The target, an ABM domain-containing protein, had this sequence: MIVRIAELEIDPDQIEAYGALLSEEIEASMRLEPGVIFLYALSVKGSRDKVRVIEGYADQAAYEAHLTTPHFLNYKTQTADMVRSLRLIETDPISLNAKNQI

The starting binder, a nanobody (VHH) of 126 residues, had this one: QVQLVESGGGLVQPGGSLRLSCAASGFTPSSSAVNVMGWFRQAPGQGLEAVAAILVYNGRAYYADSVKGRFTISRDNSKNTLYLQMNSLRAEDTAVYYCAAFRFPLEGDGDPLDYWGQGTLVTVSS

Computed backbone of the complex, before any changes:
Amino acid sequence: MIVRIAELEIDPDQIEAYGALLSEEIEASMRLEPGVIFLYALSVKGSRDKVRVIEGYADQAAYEAHLTTPHFLNYKTQTADMVRSLRLIETDPISLNAKNQI
Amino acid sequence: QVQLVESGGGLVQPGGSLRLSCAASGFTPSSSAVNVMGWFRQAPGQGLEAVAAILVYNGRAYYADSVKGRFTISRDNSKNTLYLQMNSLRAEDTAVYYCAAFRFPLEGDGDPLDYWGQGTLVTVSS
């Protein structure tokens, strides 16, 4: 399993539009891609322009396939002028647990 | 400075062919990053649509359903040039076509992650 953290800074004037596009991409990814295990998108409390996405993929092939899906590419194109910075952090999971109710 | 420059657009009749080129000067794909290059189009009054994309390191390609079997994306690594071969063109393929490159490095490197060209117009009309 591959777990990555995306740290994003979003144009403050476009936060609502960005959130809608991100939500659409996440919902499509979870529905259409068995290799996308989880996607959790969060904003830092008090800093809505600071977004964090915790991403789980079955393997490297699943991650690479995700990057060429129509829903991901649509998200990239429509948010290109909204994202001021993006940092990707590769992780070594210590523990991955969730209840079934999210 | 990274620049993506499209060429090869023009006026063509339905059923015809065009080959688009995207010269990527200053762009050096890193082996430690995932790099995606692609073609995107915008028809009059429409939003941007992904047409085709390719993983730079292994050539895995995506095609929109509307172009499958008609369009072929390819890349010449030695020339740092992305191509779109468009066959059996239809009126609905009329659009401005943009080349783009998206970088997904494992570590921040201070460079922009997304690069876009200025576009080339393709008109399919009898």
């Amino acid at each position: 399993m591959i777990v990555r953290i995306a740290e994003l800074e979003i144009d403050p004037d476009q936060i609502e539009a960005y959130g809608a596009l991100l939500s659409e991409e996440i919902e499509a990814s979870m529905r259409l891609e068995p290799g996308v295990i989880f996607l959790y998108a969060l904003s830092v409390k008090g800093s809505r322009d600071k977004v964090r996405v915790i991403e789980g993929y079955a393997d490297q092939a699943a991650y690479e396939a995700h990057l060429t899906t129509p829903h991901f590419l649509n998200y990239k194109t429509q948010t290109a002028d909204m994202v001021r910075s993006l940092r990707l952090i590769e992780t070594d999971p210590i523990s991955l647990n969730a209840k079934n109710q999210i | 400075q990274v620049q993506l420059v499209e060429s090869g657009g023009g006026l063509v009749q339905p059923g015809g062919s065009l080959r688009l080129s995207c010269a990527a000067s200053g762009f050096t794909p890193s082996s430690s990053a995932v790099n995606v290059m692609g073609w995107f189009r915008q028809a009059p009054g429409q939003g941007l649509e992904a047409v085709a994309a390719i993983l730079v390191y292994n050539g895995r390609a995506y095609y929109a359903d509307s172009v499958k079997g008609r369009f072929t994306i390819s890349r010449d690594n030695s020339k740092n040039t992305l191509y779109l071969q468009m066959n059996s063109l239809r009126a609905e393929d009329t659009a401005v076509y943009y080349c783009a490159a998206f970088r997904f490095p494992l570590e921040g490197d201070g460079d922009p992650l997304d690069y876009w060209g200025q576009g080339t117009l393709v008109t399919v009309s009898s």

The site lay along a helical stretch of the target, roughly Q60 to A80, and the neighboring strand that carries L86 and L88. It mixed hydrophobic side chains (L67, F72 and L73) with threonines (T68 and T77) and charged residues (E64 and K76). The nanobody's CDR2 sat over target E64 to L73, and framework residues covered target L73 and T77. From CDR3, F102 and F104 rested on the helical face, while D114 formed a salt bridge with target K76.

Residues are numbered sequentially along each chain, not by an antibody scheme. All structures and changes in binding described here were predicted by calculation, and none was measured.

The first candidate, R60M/P105W, was disfavored by the calculation, so the starting design remained the running best. Binder R60, in CDR2, had only grazed target A61 and A65, and P105, in CDR3, had just reached target L88. The variant could not be placed on the target with confidence. Such marginal contacts explained little, and the effects of removing a charge and replacing a loop proline could not be separated.

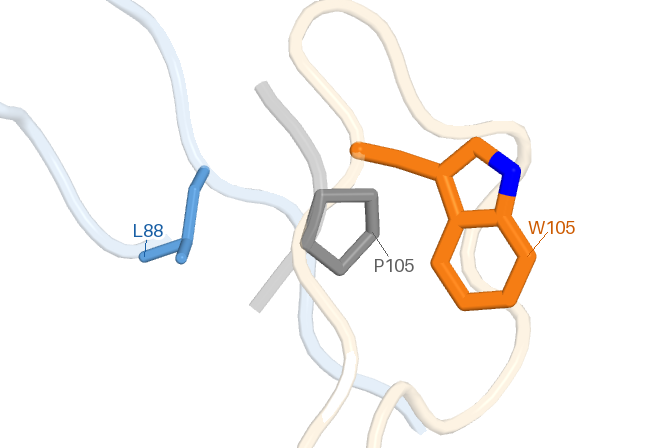
Binder P105W is shown near target L88, with the old side chain in gray, the new one in orange and the target in blue. Here and below, any dashes link polar atoms that lie close in one sampled model; the discussion ignores those that don't recur across predictions.

F102P was strongly disfavored. In the running best, this CDR3 phenylalanine lay against target L73 and K76, whereas the proline variant gave no reliable binding pose. An aromatic ring suits a surface made of leucine and the aliphatic stem of lysine. Proline offers much less surface and also constrains the backbone, and either could have contributed.

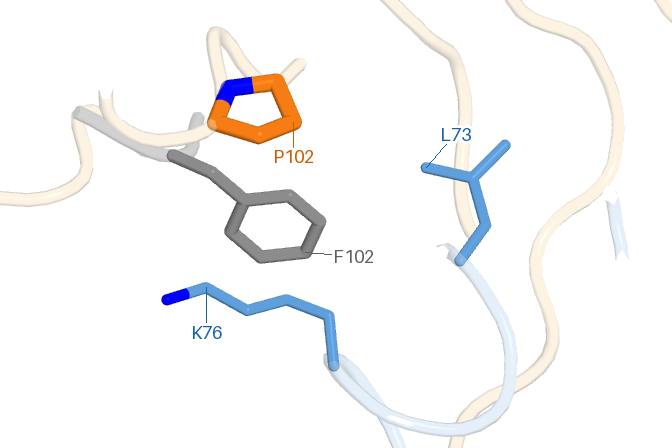
Binder F102P is shown with target L73 and K76.

The calculation strongly favored D109P, which became the running best. Neither aspartate nor proline at this CDR3 position held a steady contact with the target, but the binder shifted its pose. Framework A50 came to rest on target P70 and gained a backbone hydrogen bond to target N74, and binder Y62 exchanged target L73 for A65. Binder L55 left target T68, and binder L113 left target L86. The benefit was presumably indirect, with proline restricting the loop to a shape that fitted the site, although removing the charge may also have mattered.

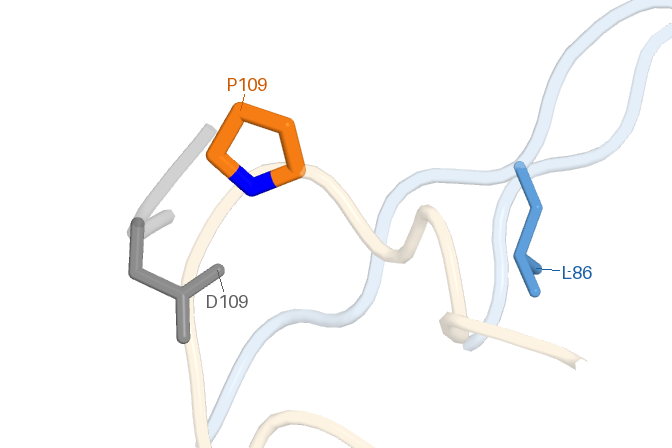
Binder D109P is shown with target L86, the old binder laid onto the new pose.

Added to that design, A53N/Y57S/D111L was favored, and all three substitutions were carried forward. In CDR2, A53 had simply touched target T68, while asparagine also hydrogen-bonded to that residue's backbone and reached target L73. Binder S57 gave up the tyrosine's hydrogen bond to target E64 and scarcely reached it. In CDR3, L111 settled against target S85, where the aspartate had found no lasting partner. Binder F104 also gained target L73, and binder P112 gained target K76. The added packing plausibly outweighed the lost bond, but no single substitution could be credited.

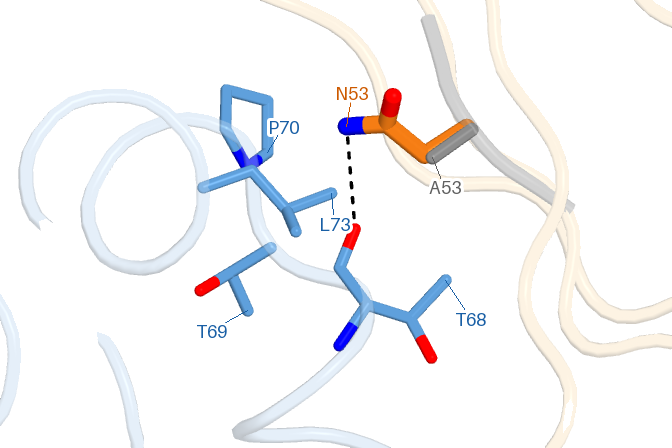
Binder A53N is shown among target T68, T69, P70 and L73.

E107L/P109Y/G110M was neither favored nor disfavored, and the running best stood. Binder E107 had lain against target E90, so leucine removed a close pairing of negative charges, along with most of the contact. Binder Y109 brushed the target strand as lightly as proline had. Meanwhile, M110 lacked the glycine's main-chain hydrogen bond with target L86, and the backbone bonds from binder L106 to target R4 and binder G108 to target L88 disappeared. New ones joined G108 to target E90 and binder L48 to target Q78. Gains and losses may have roughly cancelled.

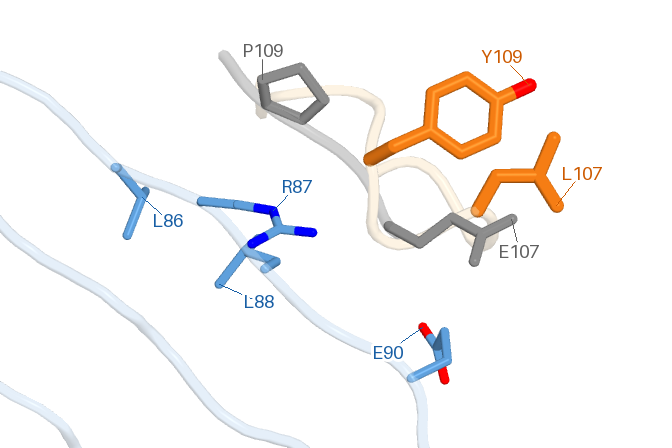
Binder E107L/P109Y is shown beside target L86, R87, L88 and E90.

R103K came out disfavored. The substitution preserved the positive charge, and neither side chain at this CDR3 position engaged the target consistently. Even so, the pose moved. Binder V34 lost target E64 and L67, and framework F40 lost target T77, while binder F104 reached target E64 and the backbones of binder L106 and G108 bonded to target K76. Arginine may have supported the loop's conformation, though no direct contact accounted for the result.

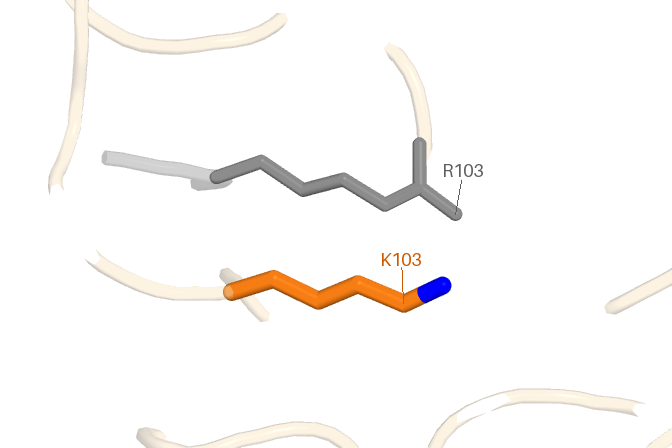
Binder R103K is shown with no target residue near enough to be drawn.

The calculation also disfavored F104L/L106G. The ring of binder F104 had spanned target L67, F72, L73 and K76, whereas leucine reached only E64 and L67. Binder G106 did not retain the backbone hydrogen bond to target R4, and the bond between binder G108 and target L88 went too. New contacts, including binder P105 on target L88, evidently did not compensate. Poorer coverage of the hydrophobic patch and a more flexible CDR3 were both plausible causes.

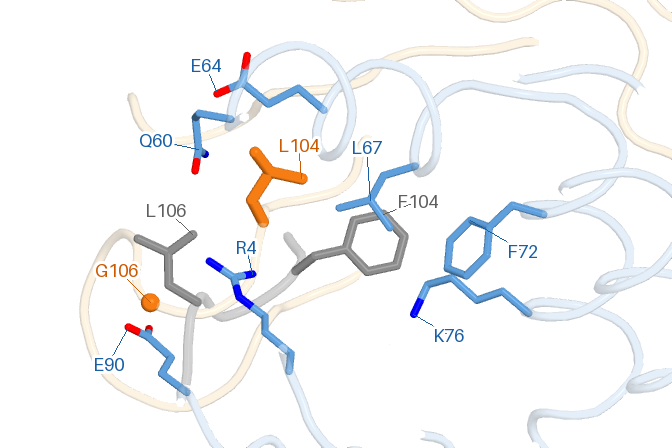
Binder F104L/L106G is shown with target R4, Q60, E64, L67, F72, K76 and E90.

With N53T/L106Y, the calculation showed no real preference, and the pair was not kept. Threonine, another small polar residue, reproduced what binder N53 had done, bonding to the backbone of target T68 and touching T68 and L73. Binder Y106 retained the backbone bond to target R4 and added contact with target Y63. Binder L55 and L111 picked up target T68 and V83, respectively. Both positions seemed tolerant of these side chains, but the extra contact brought no predicted gain in binding.

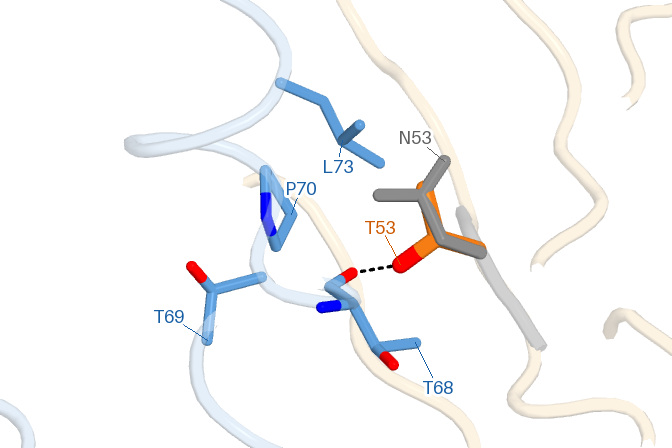
Binder N53T is shown with target T68, T69, P70 and L73.

Y62F/F104S/L106M was heavily disfavored. In CDR2, F62 kept the tyrosine's contacts with target A65, T68 and T69. Binder S104, however, held none of the phenylalanine's contacts on the helical face, and M106 lay against target L88 without the backbone bond to target R4. Binder V34 also came away from target E64 and L67. Putting a small polar side chain over a hydrophobic patch was the likeliest cause, although the three substitutions were not tested separately.

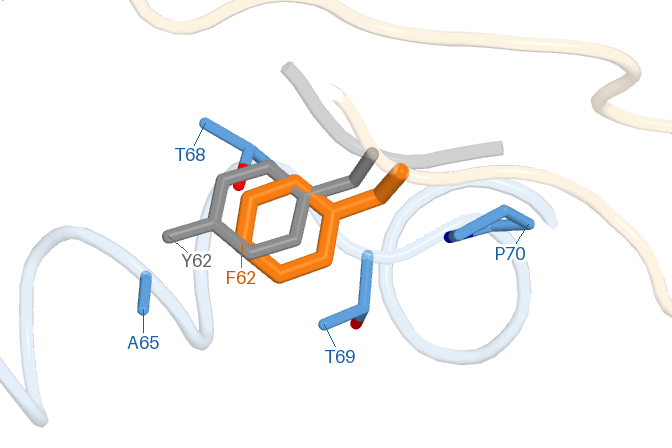
Binder Y62F is shown against target A65, T68, T69 and P70.

The CDR2 pair N53L/Y62W was likewise disfavored by a wide margin. Both new side chains touched more of the target, with L53 adding target T69 and P70, and W62 adding P70. Leucine, though, could not make the asparagine's hydrogen bond to the backbone of target T68. Two enlarged side chains converging on the same short turn may have crowded it, or covered polar backbone groups without offering them a partner.

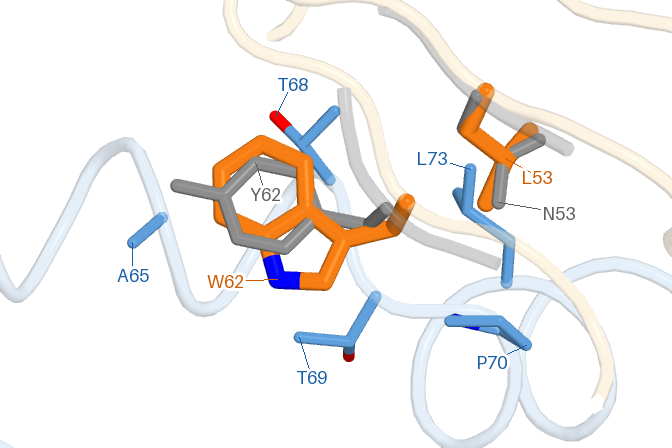
Binder N53L/Y62W is shown around target A65, T68, T69, P70 and L73.

N53A/D114M was favored by the calculation and became the running best. Binder position 53 returned to alanine, which kept contact with target T68 but gave up the hydrogen bond and target L73. In CDR3, M114 replaced the salt bridge to target K76 with packing against K76 and A80. Binder L111 gained target V83, while binder F104 lost target K76 and binder P112 lost target L86. An exposed salt bridge often yields little once desolvation is paid for, so methionine along the lysine's stem may have been the better match. Neither substitution was isolated, but together they made both polar interactions dispensable in the model.

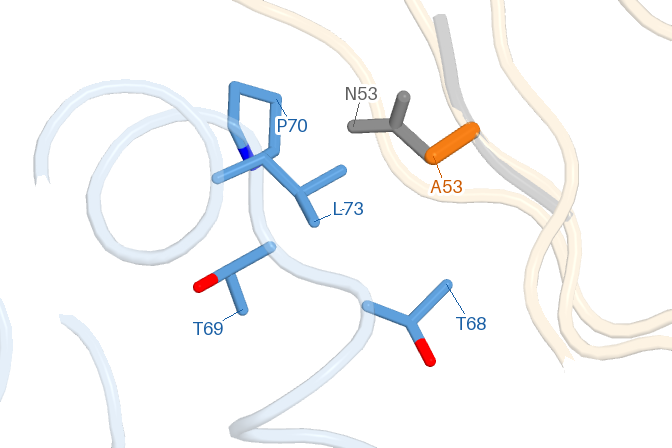
Binder N53A is shown near target T68, T69, P70 and L73.

Against this new running best, I54L/F104W was disfavored. Position 54 in CDR2 only skimmed target T68 with either side chain. Binder W104 retained target L67, F72 and L73, added K76 and donated a hydrogen bond to the backbone of L67, while binder P112 lost its contact with target K76. The contacts did not readily explain the outcome. The larger ring may have strained the loop, or L54 may have fitted less well within the nanobody.

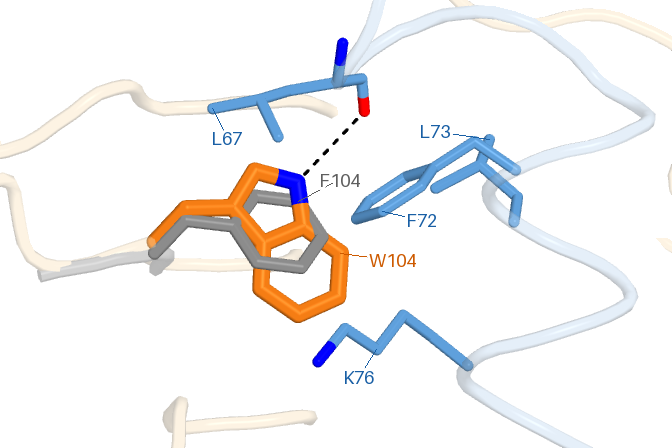
Binder F104W is shown with target L67, F72, L73 and K76.

The calculation strongly disfavored R60A. Arginine and alanine alike made only glancing contact with target T68, so the local interface offered no explanation. The differences appeared in CDR3, where L106 lost its backbone bond to target R4, E107 moved off target E90, and P105 met target L88. This suggested that the CDR2 arginine helped maintain the binder's shape or orientation, which would also fit the earlier result with R60M/P105W.

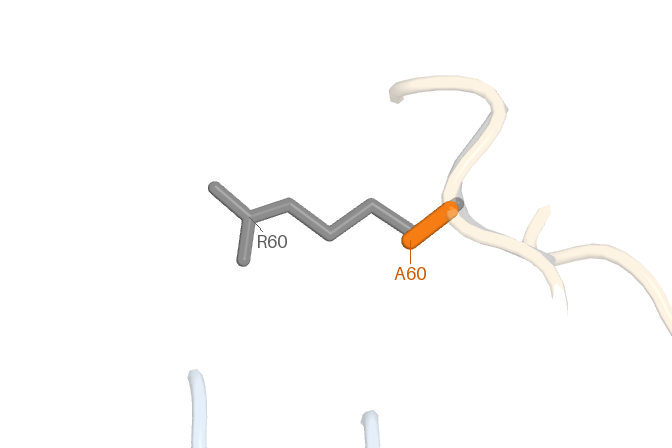
Binder R60A is shown without target residues, none being close enough to draw.

V34K/Y62N/E107V proved strongly disfavored as well. In the running best, V34 in CDR1 had rested on target E64 and L67, binder Y62 on target A65, T68 and T69, and binder E107 against target E90. No dependable pose emerged for the variant, so its contacts were unknown. Placing a charge beside target L67 and removing the aromatic ring from CDR2 probably cost more than any relief of repulsion at target E90 could return.

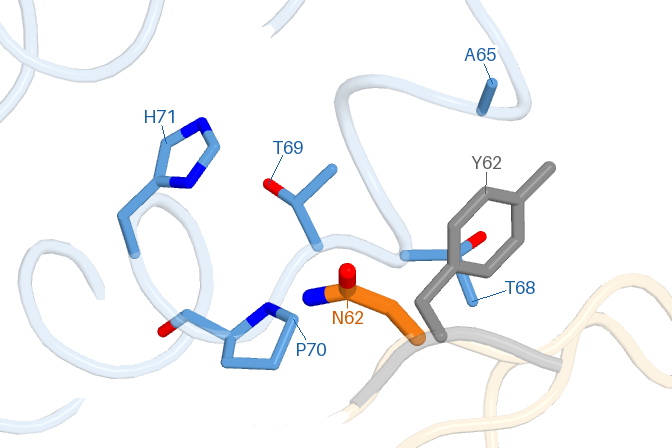
Binder Y62N is shown with target A65, T68, T69, P70 and H71, the variant laid onto the earlier design's pose.

G108R was disfavored relative to the running best. The CDR3 glycine had paired its main chain with that of target L88, whereas arginine made no persistent contact. The bond from binder L106 to target R4 was also lost, as was the contact of binder E107 with target E90. Glycine's small size and conformational freedom probably allowed the loop to lie close along the strand.

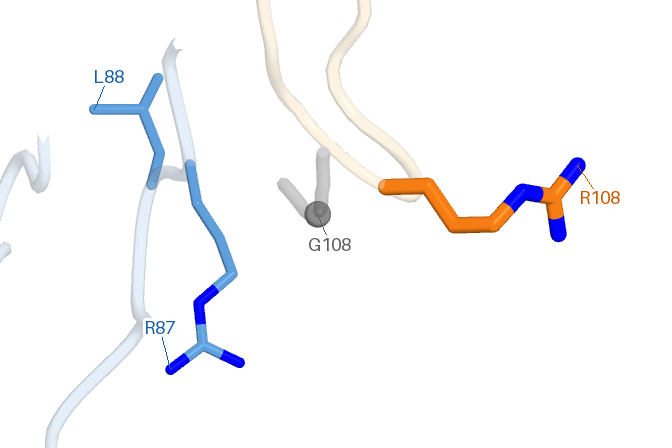
Binder G108R is shown beside target R87 and L88.

The calculation heavily disfavored the CDR1 pair V34H/V36I. Binder H34 contacted target Y63 in place of E64 and L67, and binder I36 contacted target L67 in place of T68. Binder F104 lost L67 while gaining target K76, and binder Y62 and L111 lost target T69 and V83, respectively. The larger side chains appeared to have pushed the interface out of register, with isoleucine taking over a surface that F104 had used.

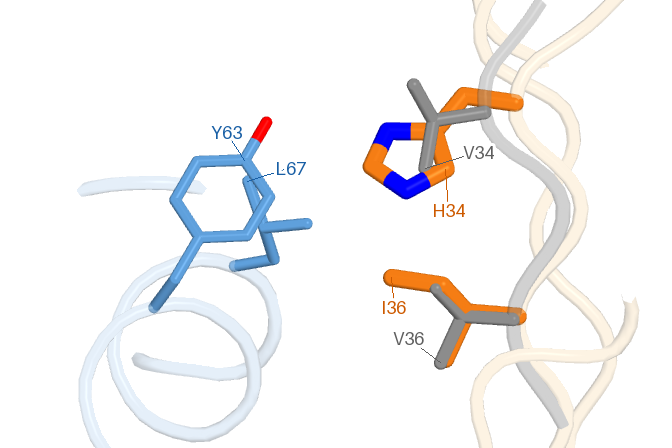
Binder V34H/V36I is shown with target Y63 and L67, the old binder laid onto the new pose.

The best design overall carried Y57S/D109P/D111L/D114M. It was strongly favored over the start, and its interface was predicted with confidence. Its sequence was: QVQLVESGGGLVQPGGSLRLSCAASGFTPSSSAVNVMGWFRQAPGQGLEAVAAILVSNGRAYYADSVKGRFTISRDNSKNTLYLQMNSLRAEDTAVYYCAAFRFPLEGPGLPLMYWGQGTLVTVSS

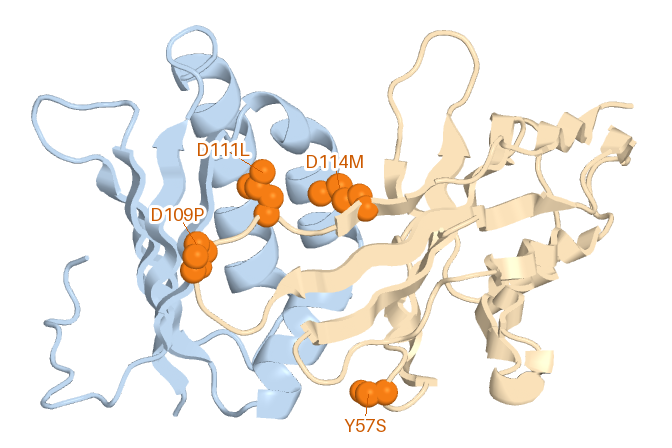
The whole final complex is shown with the target in pale blue, the binder in pale orange and the side chains that differ from the start as orange spheres.

On the target's helical face, the predictions favored hydrophobic side chains of closely matched size. Binder F102 covered target L73 and T77, supported at T77 by framework F40 and W116, and binder F104 covered target L67, F72 and L73. Candidates with proline at 102, or with leucine, serine or tryptophan at 104, all fell behind. Around this core, the preferred binder had valines at 34 and 36, a small residue at 53, tyrosine at 62 and methionine at 114, beside target K76 and A80.

Along the target's strands, the favored design used the backbone of binder L106, G108 and G110 to hydrogen-bond with target R4, L88 and L86, while binder L111 lay on target V83 and S85. Proline in place of aspartate at binder 109 was the only substitution favored on its own. The predictions argued for keeping binder R60 and R103 despite their scant contact with the target, and against replacing G108 with a large residue or adding bulk jointly at binder 34 and 36, or at 53 and 62.